The target is a cupin type-2 domain-containing protein, or possibly one domain of it: MEIRRLDRANLTPAYGILGERLQPWDALNAPFEGAWCVISGGGESTPHSHHEYEIFIAMAGRSTLVVDGTSHEFIAGDIVQLPPGCTHKVVNDHQEDFEYYGIWWDSDMSDAFLARHHKEKA

The starting binder is a nanobody (VHH): QVQLQESGGGLVQAGGSLRVSCAASGRTFSNYNIAWFRQAPGKEREFLAAMYWGPGRLYGDSVRGRFTISRDYAKNSVDLQLDGLRPEDTAVYYCAAVRLSGKPSRPENVDYWGQGTQVTVSS

Co-folded model of the target and the binder:
């Protein structure tokens, strides 16, 4: 069991957010990737779409999630499933930071995880 | 402080396949988009593919459908699978750490280049 405590001083600016990737982390060995994401007050993420499956887990604050042009309230405690190929962005038009986790995966990540797991059991 | 090391180049017959790999030092994959470029003699570097810091991948038009970028979690590398190789694919293939503030397809946004791996496709 390992605990990583995220440090806001280590956040990297990316696509309109400040983020820290979950990987690399040797102990995690997961079939997914992820990042802790922070959108400062008045900010928004760059709209994008991708083939990976993704969820967002809202941790603190309030925001608007725009998916394929439709706006949705996105607040702490919400979990959002984003289908592959949708265009999405997160908009924080409030003063306080909005914090969420993004977790994403695809078939390649799943196959690689199964290959590692099979090798370890052999 | 970023060091990129390509591997997997070599000689292959037309129609064949190769896989090139990019291993990076430290927290490179946490702080950069990773891209593959190539350069044939007398030509400018050509964008091939990128793995974004977050989700998403980007492909150059000339290689769409033939080349596939992926992350190999066991090797902690970003790989480019080269399928359907042709003699005109002969080049040095470069891994690049591309700053997150710019498009990964633009060579001027590259902060660090690898030394390159030669791919030679015979007719």
């Amino acid at each position: 069991m390992e605990i990583r405590r995220l440090d806001r001083a280590n956040l990297t600016p990316a696509y309109g957010i400040l983020g820290e990737r979950l990987q690399p982390w040797d102990a995690l060995n997961a079939p997914f990737e992820g990042a802790w994401c922070v959108i400062s007050g008045g900010g928004e993420s760059t709209p994008h779409s991708h083939h990976e499956y993704e969820i967002f887990i809202a941790m603190a604050g309030r925001s608007t999630l725009v998916v394929d042009g439709t706006s949705h309230e996105f607040i702490a405690g919400d979990i959002v499933q984003l289908p592959p190929g949708c265009t999405h962005k997160v908009v924080n038009d409030h003063q306080e930071d909005f914090e969420y986790y993004g977790i994403w995966w695809d078939s390649d990540m799943s196959d690689a995880f199964l290959a590692r797991h099979h090798k370890e059991k052999a | 402080q970023v060091q990129l090391q390509e591997s997997g180049g070599g000689l292959v017959q037309a129609g064949g396949s190769l896989r090139v790999s990019c291993a990076a030092s430290g927290r490179t994959f946490s702080n950069y988009n990773i891209a593959w470029f190539r350069q044939a003699p007398g030509k400018e570097r050509e964008f091939l593919a990128a793995m974004y810091w977050g989700p998403g991948r980007l492909y150059g038009d000339s290689v769409r459908g033939r080349f596939t970028i992926s992350r190999d979690y066991a090797k902690n590398s970003v790989d480019l699978q080269l399928d359907g190789l042709r003699p005109e694919d002969t080049a040095v293939y470069y891994c690049a750490a591309v700053r997150l503030s710019g498009k990964p397809s633009r060579p001027e946004n590259v902060d660090y280049w690898g030394q390159g791996t030669q791919v030679t496709v015979s007719s």

Residues are numbered sequentially along each chain, with no antibody numbering scheme. Every structure and outcome here is computed, and none has been measured.

The site is mostly strands and loops. The binder's CDR2 lays W53 across the target's A14, Y15, I17, G19, E20, R21 and A35, and sets P55 against the target's H48, H50, E52 and W104. Nearby, binder R57 pairs with target D106 and D108. CDR1 hydrogen-bonds to target T12, Y15 and Q23, CDR3 touches target A14, and the framework's R71 and Y73 meet target E33. Each trial modifies the incumbent, meaning the best design so far, and is compared with it.

## Trial 1: G56->L

Binder G56, in CDR2, hydrogen-bonds through its backbone to the target's E52. With leucine in its place, the design scores far below the incumbent, and no reliable binding pose emerges. Glycine allows backbone angles that other residues find costly, so leucine may strain the loop or crowd the target, but without a pose this is conjecture.

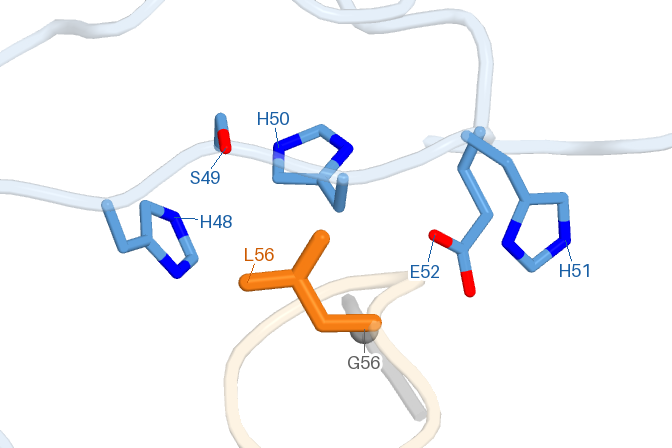
G56->L laid onto the earlier design's pose near target H48, H50 and E52, with the old side chain in gray, the new one in orange and target residues in blue. Only one of the repeated predictions is pictured each time, with dashes for its possible hydrogen bonds; the text goes by what most predictions agree on, which may be fewer bonds.

## Trial 2: Y52->V

At the start of CDR2, binder Y52 rests against the target's Y15. Substituting valine is predicted to destabilize the complex severely, leaving no trustworthy arrangement to inspect. Valine removes an aromatic ring and adds a branch next to the backbone, and this trial cannot say which change matters.

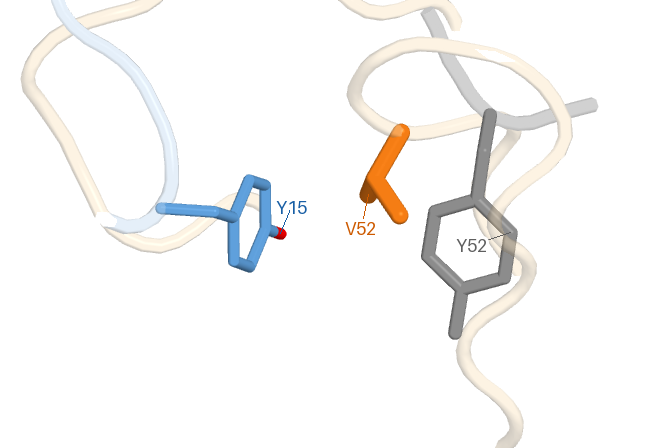
Y52->V beside target Y15.

## Trial 3: Y52->N and P55->G

Two CDR2 residues change together: Y52, which contacts target Y15, and P55, which nestles among target H48, H50, E52 and W104. The pair underperforms badly in silico, and the binder's placement is uncertain. Trading rigid proline for flexible glycine could loosen the loop, but neither substitution can be blamed individually. The starting design remains the incumbent.

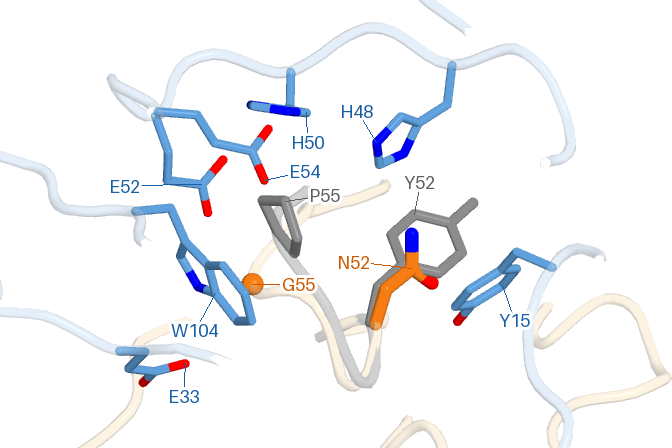
Y52->N and P55->G laid onto the earlier design's pose, with target Y15, H48, H50, E52 and W104.

## Trial 4: N33->D

In CDR1, binder N33 forms a hydrogen bond with the target's Y15. The aspartate variant outperforms the incumbent in silico and takes its place.

D33 keeps that bond, while the binder's W53 backbone gains a hydrogen bond to Y15 and its L100 now packs against the same tyrosine. Aspartate is nearly the same shape as asparagine, but its charged carboxylate is a stronger acceptor for a tyrosine hydroxyl. It may hold Y15 where neighboring binder residues can close around it.

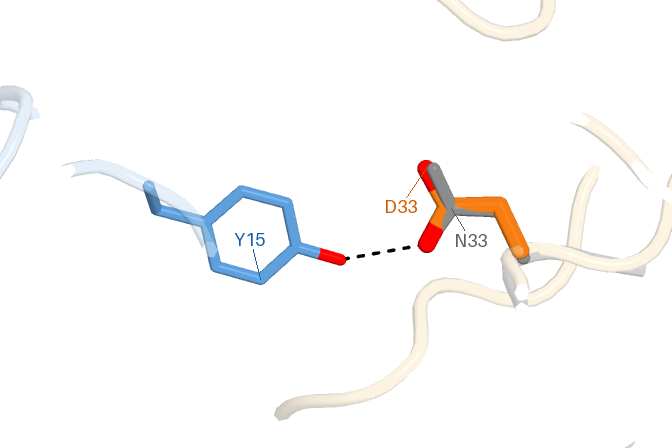
N33->D next to target Y15.

## Trial 5: P55->S

Binder P55, which sits against target H48, H50, E52 and W104, now changes alone, to serine. The result scores far below the incumbent and yields no dependable pose. Proline both constrains the backbone and offers a compact nonpolar surface to the target's histidine and tryptophan rings. A small polar serine probably does neither job well.

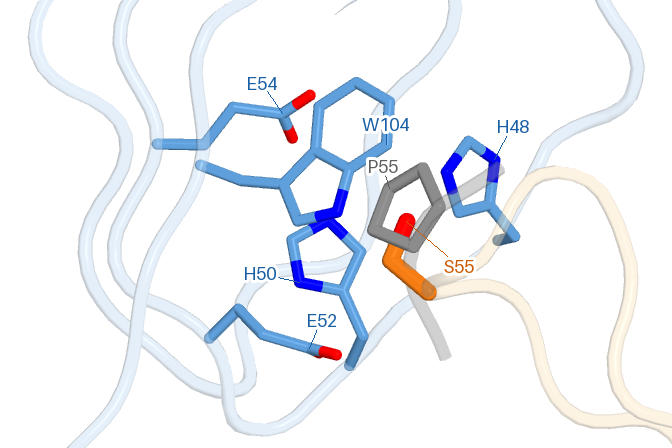
P55->S among target H48, H50, E52, E54 and W104.

## Trial 6: G56->A

Alanine adds just a methyl group to binder G56, whose backbone bonds to target E52. The substitution is predicted to destabilize the complex sharply, and the binder finds no convincing placement. With so little bulk added, a disturbed loop conformation is a possible cause, though there are no contacts to confirm it.

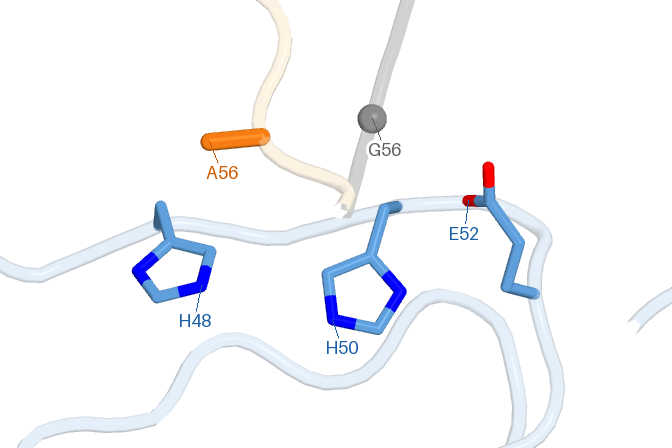
G56->A near target H48, H50 and E52.

## Trial 7: S30->Y and R57->K

In the incumbent, CDR1's S30 only grazes target T12, R21, Q23 and P24, while CDR2's R57 lies against target H51 and forms a salt bridge with D106. Changed together, they give a design that scores above the incumbent, and both substitutions carry forward.

Y30 packs against target P24, and binder R27 gains a hydrogen bond to the P24 backbone. K57 keeps the H51 contact but not the D106 bridge, and binder N31 loses its hydrogen bond to target T12. Aromatic rings pack well on proline, which makes Y30 a plausible contributor, while lysine preserves a positive charge near the target's aspartates. Neither is tested alone, so the credit belongs to the pair.

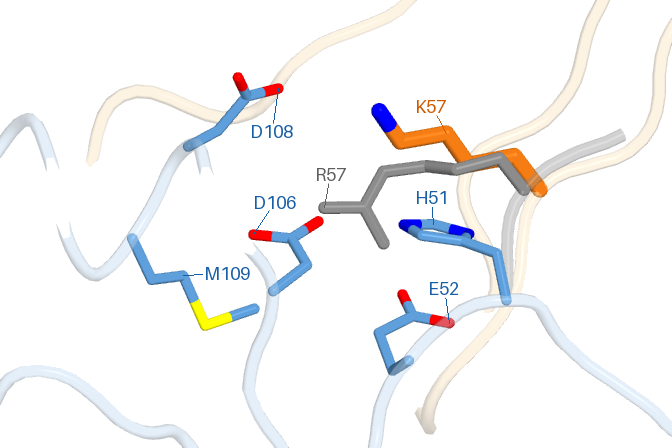
R57->K with target H51, E52, D106, D108 and M109.

## Trial 8: P55->I

Isoleucine replaces binder P55 in its niche among target H48, H50, E52 and W104. This variant underperforms by a wide margin in silico, with no credible pose. Since isoleucine is nonpolar too, hydrophobicity alone seems insufficient here. Proline's compact shape or its restraint on the backbone probably matters.

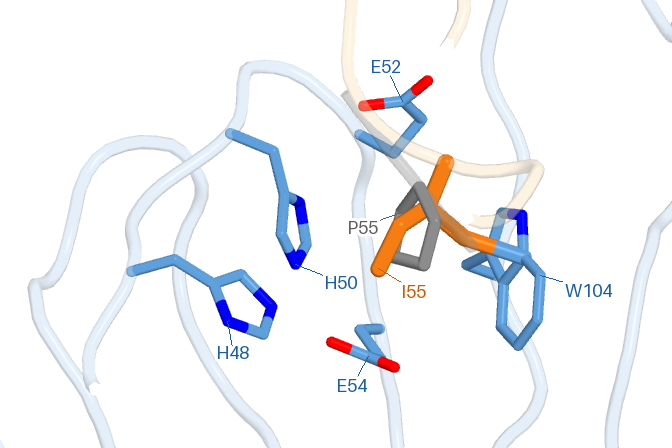
P55->I against target H48, H50, E52, E54 and W104.

## Trial 9: Y52->G

By now binder Y52 makes only marginal contact with target Y15. Replacing it with glycine scores about level with the incumbent, which stays.

G52 lies just within reach of target Y15 and R21, and binder R27 loses its hydrogen bond to the P24 backbone. The aromatic ring appears dispensable in this design, so lost packing is an incomplete explanation for the valine result. Valine's branched shape may fit poorly, or the substitutions adopted since then may have reduced the reliance on Y52.

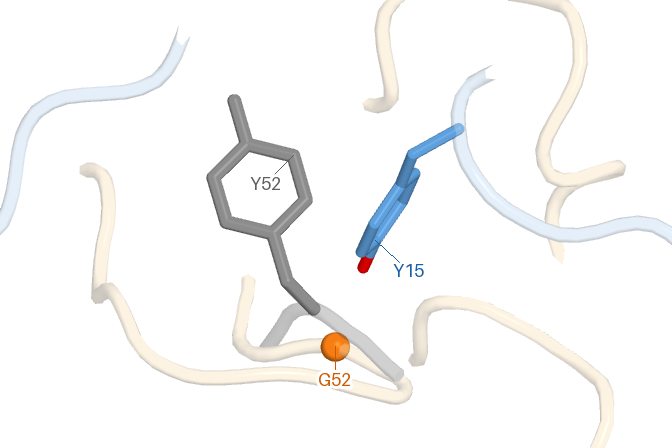
Y52->G beside target Y15.

## Trial 10: R27->Y

Binder R27, in CDR1, packs against target P24 and hydrogen-bonds to its backbone, but also sits near the like charge of target R4. Tyrosine here leaves predicted binding essentially unchanged and is not adopted. Y27 retains the P24 packing, while the hydrogen bond and the close pairing of positive charges both disappear. The loss and the relief may roughly cancel.

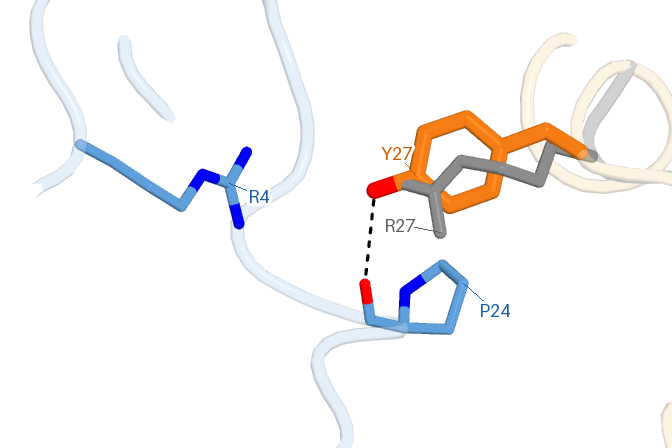
R27->Y with target R4 and P24.

## Trial 11: G56->S

Serine is next at binder G56, the backbone partner of target E52. It scores below the incumbent and is set aside. S56 preserves the backbone hydrogen bond, and binder N31 gains packing on target T12, so the contacts do not explain the decline. A conformational cost of replacing glycine remains possible.

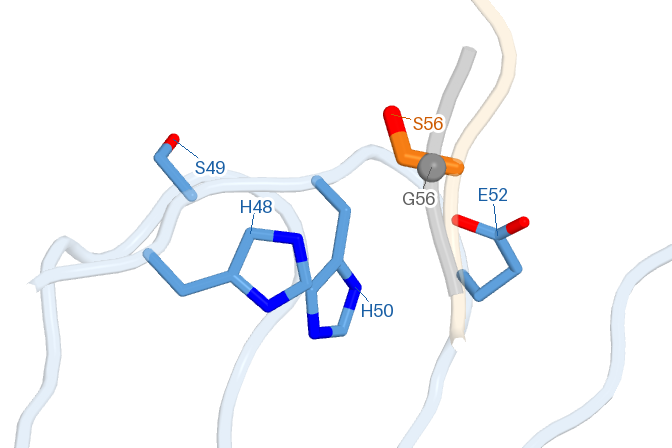
G56->S near target H48, S49, H50 and E52.

## Trial 12: L100->P

In CDR3, binder L100 packs against target A14 and Y15. Proline at this position is predicted to stabilize the complex, and the variant becomes the incumbent.

P100 keeps both contacts and adds a backbone-to-backbone hydrogen bond with Y15. Binder W53 gives up its packing and backbone bond with Y15 but gains packing on target I17, and binder N31 settles against target T12. Proline has no backbone NH to donate, so its carbonyl must be the acceptor. The ring may hold CDR3 in a shape that presents this carbonyl to the target.

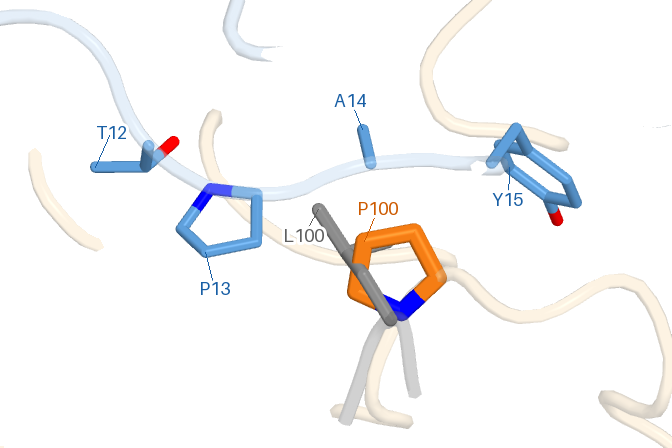
L100->P alongside target T12, P13, A14 and Y15.

## Trial 13: P55->N

Asparagine takes the place of binder P55, which packs among target H48, H50, E52 and W104. The design underperforms the incumbent in silico.

N55 leaves those partners and hydrogen-bonds to target E33, while the backbone of binder G54 bonds to target W104. Several other contacts vanish: binder W53 with target E20, the G56 backbone with target E52, and a salt bridge that K57 makes with target D108 in the incumbent. The loop seems to shift to satisfy the polar side chain, giving up more than it gains.

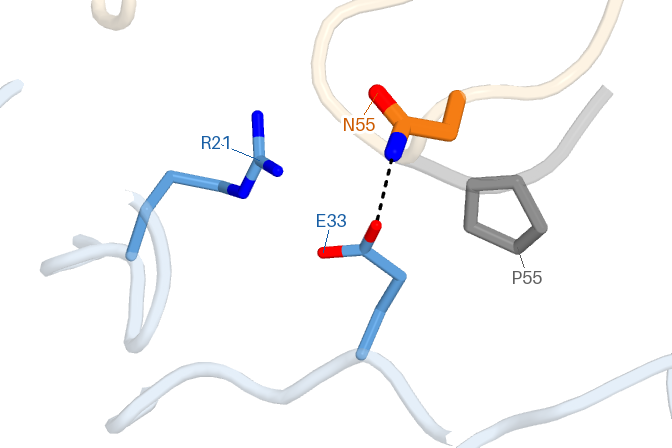
P55->N with target R21 and E33, the old binder laid onto the new pose.

## Trial 14: S101->G and P107->I

Both substitutions are in CDR3, where S101 only brushes target Y15 and P107 has no consistent contact with the target. The double variant scores about the same as the incumbent and is not kept. G101 and I107 are as peripheral as their predecessors. Binder P100 loses its backbone bond to Y15 with no evident penalty, which suggests that this bond is not the whole reason proline helps.

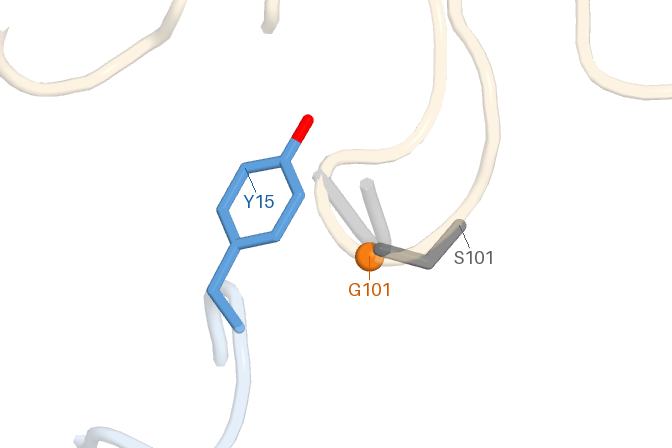
S101->G near target Y15.

## Trial 15: G56->R

A long, charged arginine replaces binder G56 and its bare backbone contact with target E52. Predicted binding holds roughly steady, and the incumbent is retained.

R56 keeps the E52 bond and packs against target H50, while the backbone of binder G102 gains a hydrogen bond to target Y15. Position 56 therefore has room for a large side chain, at least in this design. The H50 contact may repay a cost of losing glycine that the other replacements do not. Those were tried on earlier incumbents, however, so the comparison is imperfect.

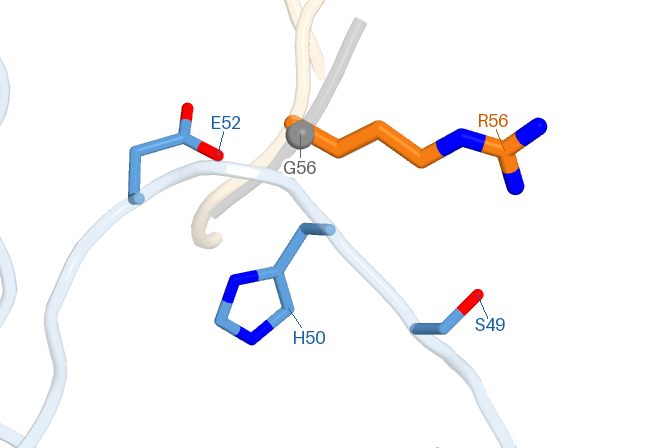
R56, from G56->R, with target S49, H50 and E52.

## Trial 16: P55->R and G102->D

Binder P55 in CDR2 contacts target H48, H50, E52 and W104, whereas G102 in CDR3 scarcely reaches target Y15. Together, the substitutions are predicted to destabilize the complex heavily.

R55 retains proline's partners and adds packing and a salt bridge with target E54, while D102 stays marginal. Binder Y30 gains contacts with target R21 and Q23, and Y73 with M109. Lost are the binder's R27 bond to target P24, W53 packing on E20 and the K57 bridge to D108. Arginine may displace the loop, consistent with the other replacements of P55, but D102 could also contribute. An attractive new salt bridge does not guarantee a better design.

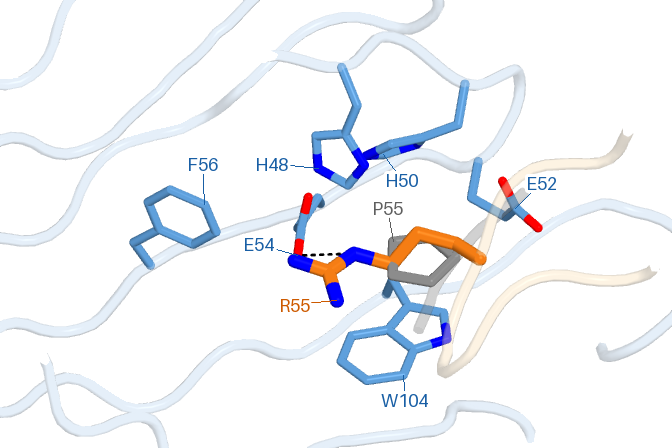
P55->R among target H48, H50, E52, E54, F56 and W104.

## The resulting design

The best design is the one from trial 12, carrying S30->Y, N33->D, R57->K and L100->P: QVQLQESGGGLVQAGGSLRVSCAASGRTFYNYDIAWFRQAPGKEREFLAAMYWGPGKLYGDSVRGRFTISRDYAKNSVDLQLDGLRPEDTAVYYCAAVRPSGKPSRPENVDYWGQGTQVTVSS

It scores far above the starting nanobody, and its interface is predicted with confidence.

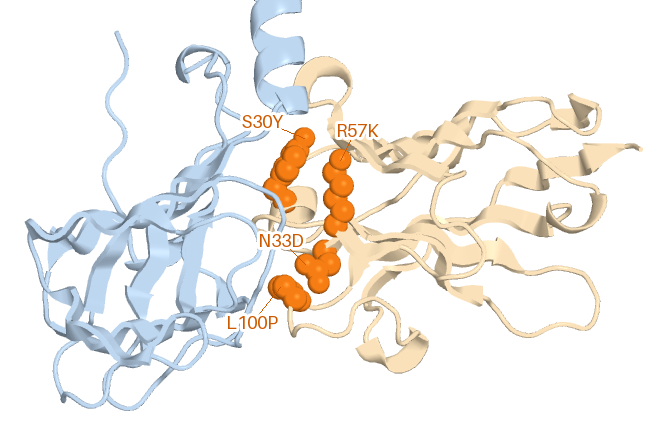
The whole final complex, with the target in pale blue, the binder in pale orange and the side chains that differ from the start as orange spheres.

## What this target wants

The predictions favor a binder anchored by CDR2. Its W53, never varied here, spreads a broad aromatic face over the target strands around A14 to R21. Position 55 calls for proline against target H48, H50, E52 and W104, as every variant lacking it scores lower. Glycine is the safest choice at 56, with its backbone bonded to target E52, although arginine is tolerated.

Around target Y15, the predictions favor a carboxylate at binder position 33 and a proline at 100, each beneficial as a single substitution. Tyrosine at 30, against target P24, and lysine at 57, pairing with target D108, are supported as a pair. Framework Y73, also untested, adds contacts around target R21 and E33.

Binder positions 27, 101 and 107 look more forgiving, and 52 accepts glycine in a later design. The changes predicted to be worth avoiding are valine at 52, leucine, alanine or serine at 56, and replacing P55, even when the replacement offers a new hydrogen bond or salt bridge.